The target was an MBL fold metallo-hydrolase from Streptomyces: GDLTLEGHTFELKGGPAGLPDRHYLWQAESRALLGGVLLFQQEHVWVADTPTPDDRAAWIDLLDEMAALAPELVVPGHRLPGTAADASAITATRAYLTAFEEELGKAADGAALTEALVKRYPDNGMLIAAQIGAKVAKGEMKWG

The starting design was an 85-residue minibinder: MSERDIEEIDRRVGGALTEEYRERLRREAPDFRLTDAHRVRLPDGKPYYFFVLESESGRPAVAIFLRYTDDPRRPLLGMKIFEFR

Predicted starting complex, target first:
């Protein structure tokens, strides 16, 4: 449920059927969004725990929900230090997930998918996330 | 949480971190490190502080503090720690 601090509410949002444990916090008064594991910025997105296209589509739906809130402060759980704390984290995560599906459809195997993701995002950190996520999505590895 | 990270949180909240809050940080976030910090204001001017934390396994959390004003002589109103799954 929601968090309360001194009479102020942080709404616990997310957790749809496809991602029942994936939540973010929304503080409507300050328009602050705390994205936790749902937001990545300048890092390869960890998709090994969302191995199916349906799981990743549910993630995109959450990102669209976040964008519709028009947040002023957006704090990802995962980012390179020094990146801005604004809505660009939402758009960046969404763009990565979209690119992941596009390259997944083209790549012959996990190694080819990893290469494509690195080519599209040469400056992103956390290469291991791309490597493992690609293998899992291609059925070459189980995660979890 | 390391003592260095607790001291950085204290610095960011203007020296207002009581021993009670320090002990809560040690007890509730023992294996977390500080990775980021933000301050925002409620419409009535009260600041919230958001301290982004990360466990050794990479799980994110946030420590949230509320304060009456920016005056360092005024106590923190409260603290919550929330772990993301």
């Amino acid at each position: 449920g929601d968090l309360t601090l001194e009479g102020h509410t942080f709404e616990l949002k997310g957790g749809p059927a496809g991602l029942p444990d994936r939540h973010y916090l929304w503080q409507a008064e300050s328009r602050a969004l705390l994205g936790g594991v749902l937001l990545f910025q300048q890092e390869h997105v960890w998709v090994a725990d969302t191995p199916t296209p349906d799981d990743r589509a549910a993630w995109i739906d959450l990102l669209d929900e976040m964008a519709a809130l028009a947040p002023e402060l957006v704090v990802p759980g995962h980012r390179l230090p020094g990146t801005a704390a604004d809505a660009s984290a939402i758009t960046a995560t969404r763009a990565y997930l979209t690119a992941f599906e596009e390259e997944l459809g083209k790549a012959a195997d996990g190694a080819a998918l990893t290469e494509a993701l690195v080519k599209r995002y040469p400056d992103n950190g956390m290469l291991i996330a791309a490597q493992i996520g690609a293998k899992v999505a291609k059925g070459e590895m189980k995660w979890g | 949480m390391s003592e260095r990270d607790i001291e950085e949180i204290d610095r960011r909240v203007g020296g207002a971190l009581t021993e009670e809050y320090r002990e809560r940080l040690r007890r509730e976030a023992p294996d977390f490190r500080l990775t980021d910090a933000h301050r925002v204001r409620l419409p009535d001017g009260k600041p919230y502080y958001f301290f982004v934390l990360e466990s050794e396994s990479g799980r994110p959390a946030v420590a949230i503090f509320l304060r009456y004003t920016d005056d360092p002589r005024r106590p923190l109103l409260g603290m919550k720690i929330f772990e993301f799954r």

The binder laid a four-stranded sheet across target strands bearing the hydrophobic L3, L5, F10, L25, L34, L73 and V75. Nearby target loops presented G36, V37 and the charged D21, E29 and R79.

All the structures and binding effects here were computed, and none was measured in a laboratory. Each design made substitutions in the best binder so far, which we'll call the reference.

## Design 1

Under R41P/R85K, the interface was predicted to become stronger. Before and after, position 41 in the first strand only grazed target S30, and the terminal position 85 only grazed target D21 and V37. Elsewhere, binder Y48 traded target L5 for a hydrogen bond to S30, binder F50 reached target V75, and binder H38 and V40 left target L73. The benefit may have been indirect, and neither substitution could claim it alone. This became the reference.

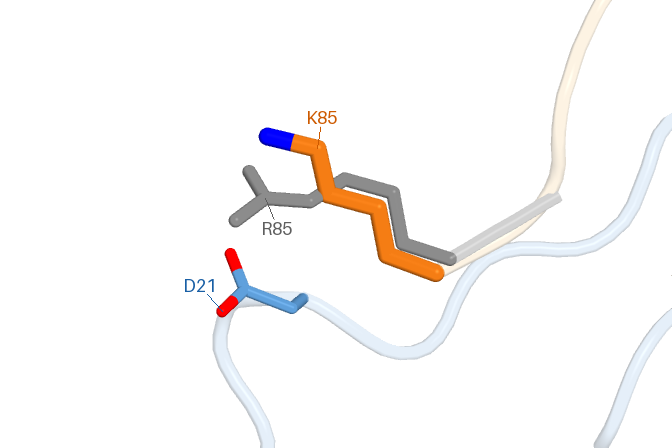
R85K near target D21, with the old side chain gray, the new one orange and target residues blue. These views use one predicted model apiece and draw its polar contacts as dashes; some don't hold up in repeat predictions, and the text doesn't count them.

## Design 2

According to the prediction, K46V/L66A/L77I bound worse than the reference. In the third strand, L66 had rested against target L5, E6 and H8, and alanine hardly reached that patch, a plausible cost. I77 kept its contact with target E6, while V46 lost a faint one with target H8.

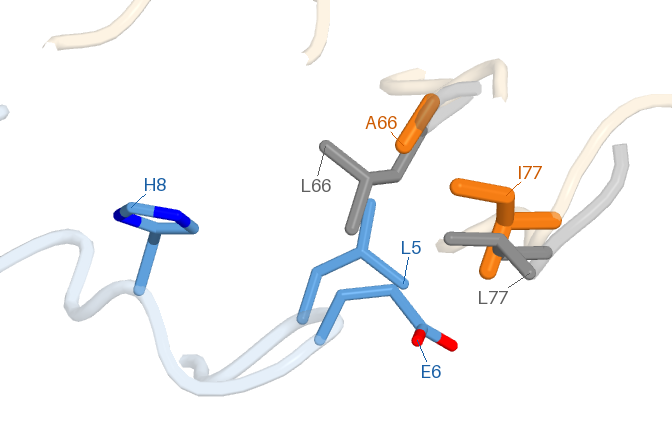
L66A and L77I beside target L5, E6 and H8.

## Design 3

D44N/G58T/F84M rendered the modelled binder less sticky toward the target. The loop residue D44 had hydrogen-bonded to target H8, and the backbone of G58 to target H78. Both bonds disappeared. M84 touched the same target residues as phenylalanine, Y24, L25, L34 and G36, though a flexible chain may fill that space less well than a ring.

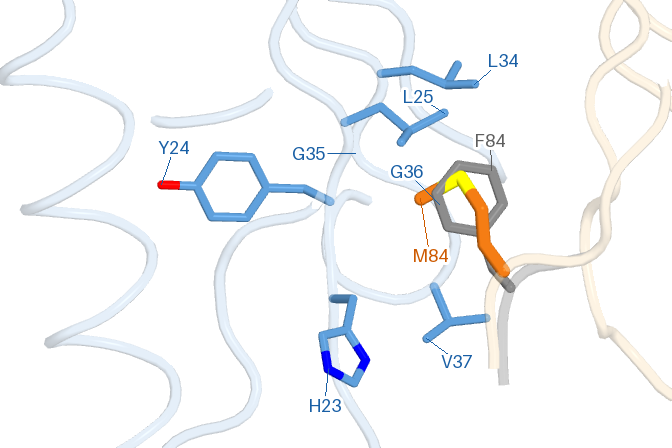
F84M among target Y24, L25, L34 and G36.

## Design 4

D36F/E54D/I64T, compared with the reference, produced far looser predicted binding. F36 gained contact with target V75 and R79, and D54 lost a marginal one with target H78. In the third strand, I64 had sat against target L5 and F10, whereas the smaller, polar threonine made no lasting contact. Losing that hydrophobic cover was the likeliest cause.

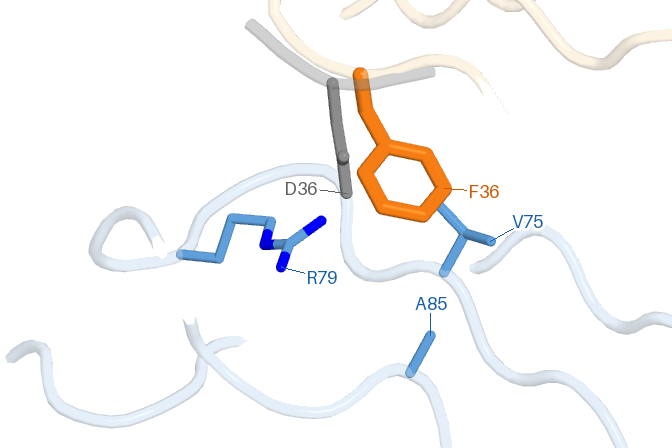
D36F near target V75, R79 and A85.

## Design 5

In simulations of the complex, P43L/G58D/F82W was predicted to bind much less favorably than the reference. Leucine lost the contact that the loop proline had made with target E29, while D58 kept the backbone bond to target H78. In the fourth strand, F82 had nestled among target L3, L12 and L25, and tryptophan lost L3. The larger ring may have fitted poorly, although its effect was not isolated.

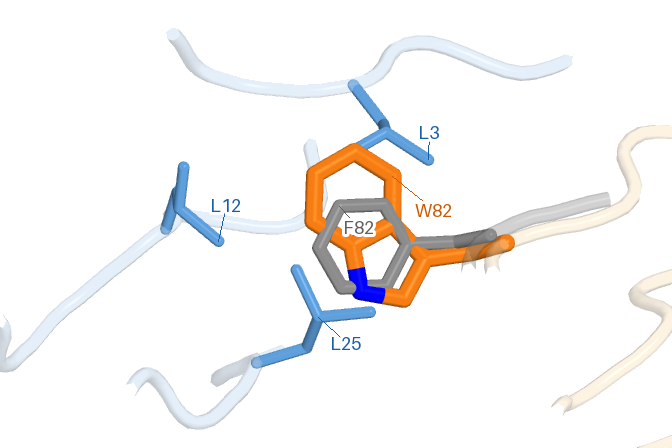
F82W among target L3, L12 and L25.

## Design 6

With L42I/K85R, the computed interface weakened. L42, in the first strand, had lain against target H8 and E29, and isoleucine exchanged H8 for S30. Binder Y48 moved its hydrogen bond the opposite way, from S30 to H8, and R85 settled against target D21. Branching near the backbone may have suited position 42 less well.

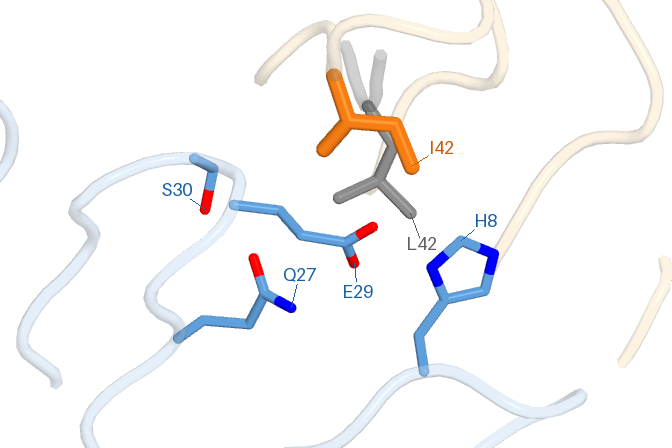
L42I beside target H8, E29 and S30.

## Design 7

The prediction put H38F/K46H/F50W below the reference. H46 lost a faint contact with target H8, but both enlarged rings touched more of the target. F38 added L73 and A85 to V75, and W50, in the second strand, gained F10, A32 and L33 while losing L73. These contacts did not explain the decline, and touching more residues need not mean fitting better.

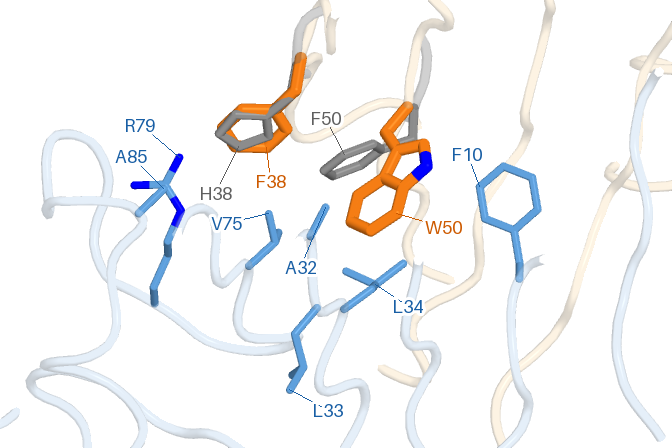
F50W and H38F near target F10, A32, L34, V75 and A85.

## Design 8

T35V/Y48L/K85R made the binder stickier in the model. In the second strand, leucine gave up tyrosine's hydrogen bond to target S30 but kept target F10 and Q27. Binder F50 exchanged target V75 for F10, and binder H38 regained target L73. Position 35 had no lasting contact either way, and position 85 stayed marginal. A compact leucine perhaps let the hydrophobic surfaces settle together, though no design tested it alone. This became the reference, with the original R85 restored.

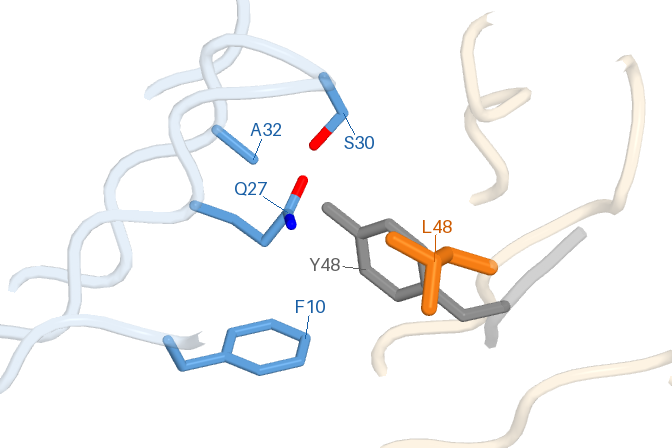
Y48L beside target F10, Q27 and S30.

## Design 9

P60V produced tighter predicted binding than the reference. In the third strand, proline had rested on target G36, V37 and G77, and valine kept these and added H78. Glycines leave their backbone exposed, and valine probably covered that shallow surface better while also suiting a strand. Here the credit belonged to a single substitution, and it was carried forward.

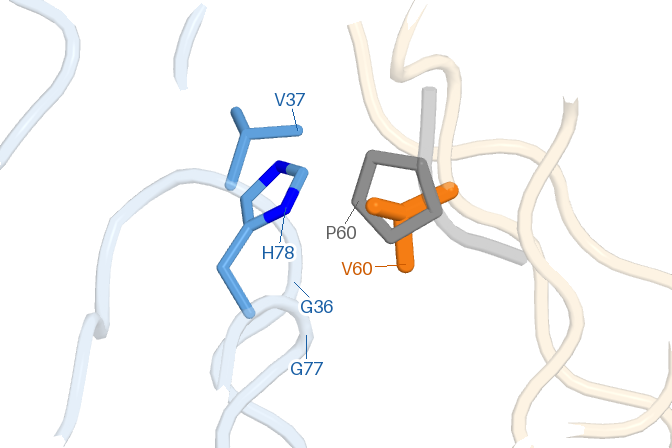
P60V against target G36, V37, G77 and H78.

## Design 10

L42A/F65Q was predicted to bind less favorably than the new reference. Alanine lost leucine's contact with target E29 and only brushed H8, presumably being too short to span them. Position 65 hardly met target L5 in either form, though glutamine could have disturbed the binder's own fold.

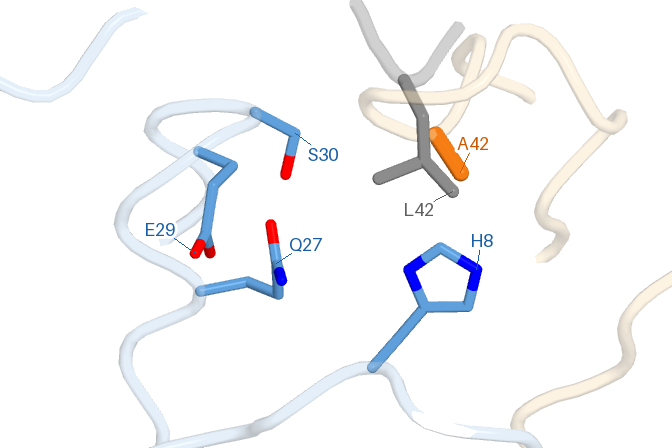
L42A near target H8 and E29.

## Design 11

Under K80L, the predicted interface became neither stronger nor weaker. Lysine in the fourth strand had skimmed target L3, T4 and L5, and leucine made firmer contact with L3 and L5. The chemistry looked suitable but brought no clear gain, so the reference kept K80.

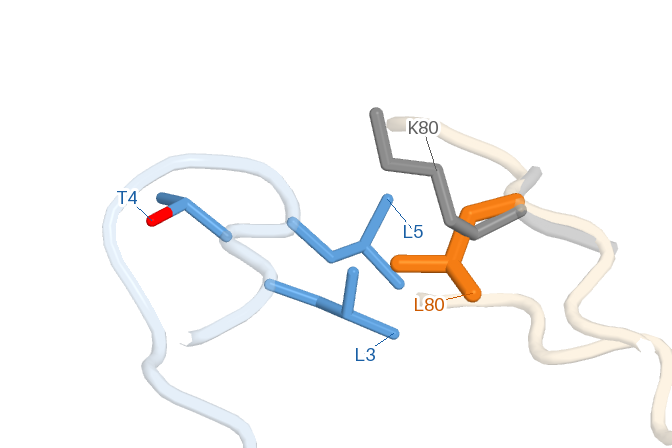
K80L beside target L3, T4 and L5.

## Design 12

F50K/L66F was predicted to bind far worse than the reference, and the complex could no longer be placed with confidence. F50 had occupied a hydrophobic patch of target F10, A32, L34 and L73, and L66 had met target L5 and E6. Burying a lysine charge in that patch would be costly, although the bulkier F66 may have contributed.

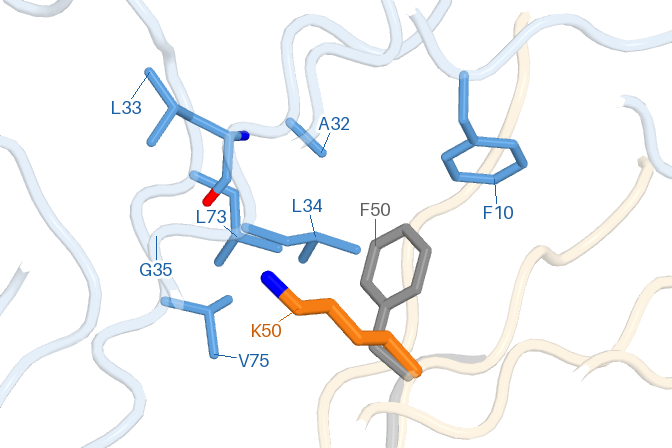
F50K laid onto the earlier design's pose, near target F10, A32, L34 and L73.

## Design 13

H38Y/V60P/K80G left the modelled binder less sticky. Y38 added target A85 to L73 and V75, and G80 retained only a trace of contact with target L5. Returning to proline at 60 lost target H78, and binder G58 lost its backbone bond there too. That agreed with valine's earlier advantage, without clearing the other substitutions.

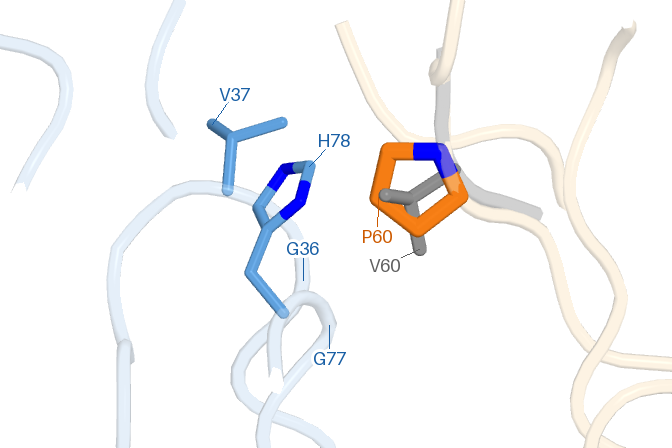
V60P against target G36, V37, G77 and H78.

## Design 14

E54D produced about the same predicted binding as the reference, which stayed in place. The shorter acid in the second strand lost glutamate's salt bridge to target R79, and binder G58 lost its bond to target H78. Both seemed dispensable, perhaps because water competes for such polar groups. This also pointed away from E54D as the cause of design 4's large drop.

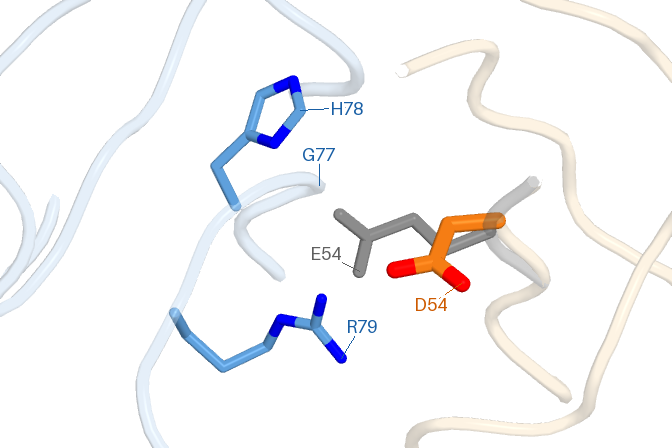
E54D near target H78 and R79.

## Design 15

In the simulated complex, F84T was predicted to bind less favorably than the reference. Near the binder's end, F84 had covered target L25, L34 and G36. Threonine reached only G36, and binder F82 lost target L3 as well. This lone substitution suggested that the target's leucines needed a large hydrophobic partner.

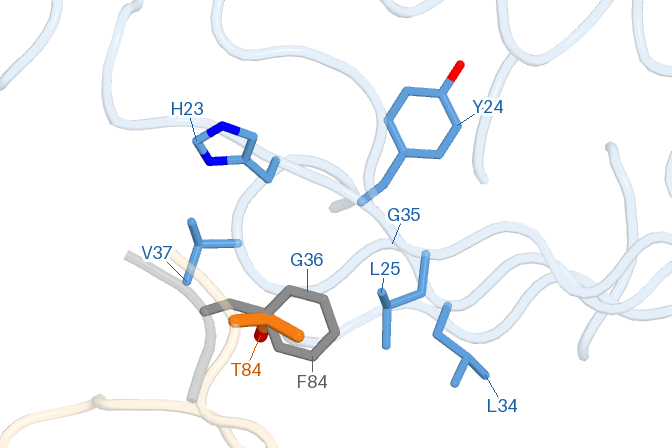
F84T near target L25, L34 and G36.

## Design 16

Under D36E/R85E, the computed interface grew weaker. In the first strand, E36 turned a glancing contact with target R79 into a salt bridge. But R85 had lain against target D21, and glutamate put like charges together there. Repulsion may have outweighed the new bridge, and binder V60 also lost target G36.

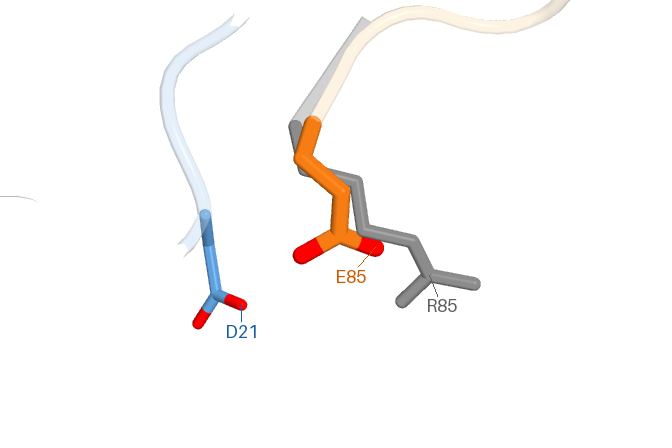
R85E beside target D21.

## Design 17

According to the prediction, L42T/F50L bound worse than the reference. T42 kept target H8 but lost E29. L50 held only target F10, giving up A32, L34 and L73. Leucine was hydrophobic, but apparently lacked the ring's breadth for this patch.

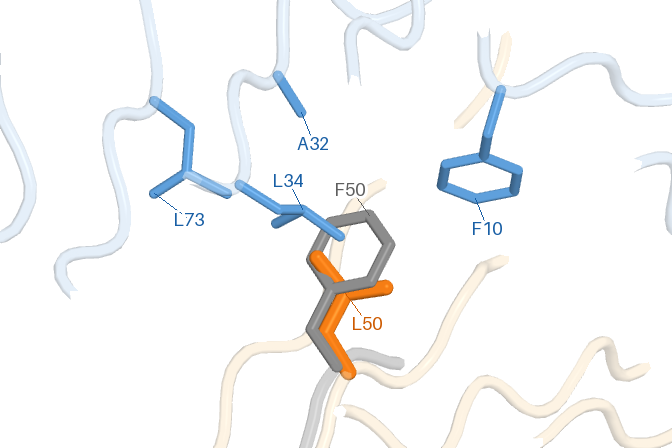
F50L near target F10, A32, L34 and L73.

## Design 18

L42N/F84I rendered the binder far less sticky in the model. Where leucine had pressed against target H8 and E29, the polar asparagine only skimmed them and Q27. I84 still touched target L25, L34 and G36, though perhaps less snugly than a flat ring. The contacts did not fully explain so large a drop.

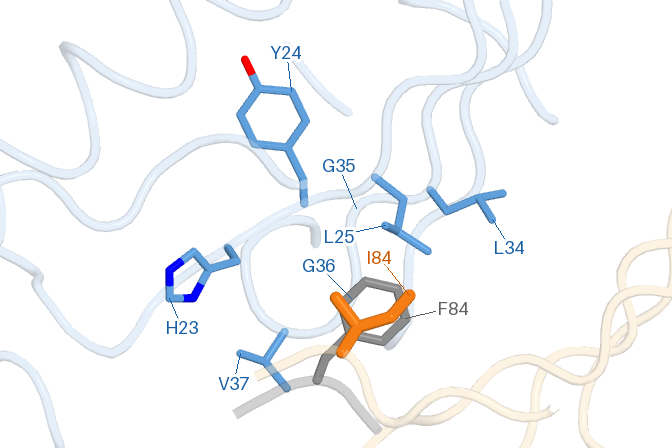
F84I among target L25, L34 and G36.

## What the target wanted

The best binder overall was design 9, which carried T35V/R41P/Y48L/P60V: MSERDIEEIDRRVGGALTEEYRERLRREAPDFRLVDAHRVPLPDGKPLYFFVLESESGRVAVAIFLRYTDDPRRPLLGMKIFEFR

Its modelled interface was confident, and its predicted binding was far better than the start's.

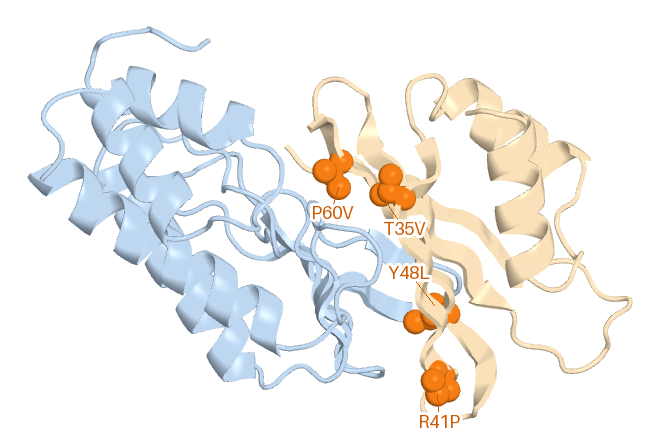
The final complex, with the target pale blue, the binder pale orange and side chains that differ from the start as orange spheres.

The predictions favored a hydrophobic sheet with closely fitted side chains. On the binder, that meant phenylalanine at 50 over target F10, A32, L34 and L73, at 82 among target L3, L12 and L25, and at 84 over target L25, L34 and G36. It meant aliphatic residues at 48 and 64 against target F10, leucine at 66 against target L5, and valine at 60 over the target's glycine-bearing loops. At the rim, they favored leucine at 42 beside target H8 and E29, and a positive residue at 85 near target D21. The evidence was firmest for V60 and F84, since the other preferences came from combined substitutions.

The predictions argued against shrinking these hydrophobic residues, putting polar or charged groups in their place, enlarging F50 or F82 to tryptophan, or setting an acid beside target D21. Extra hydrophobic contact at binder position 80 and a salt bridge to target R79 appeared to offer little.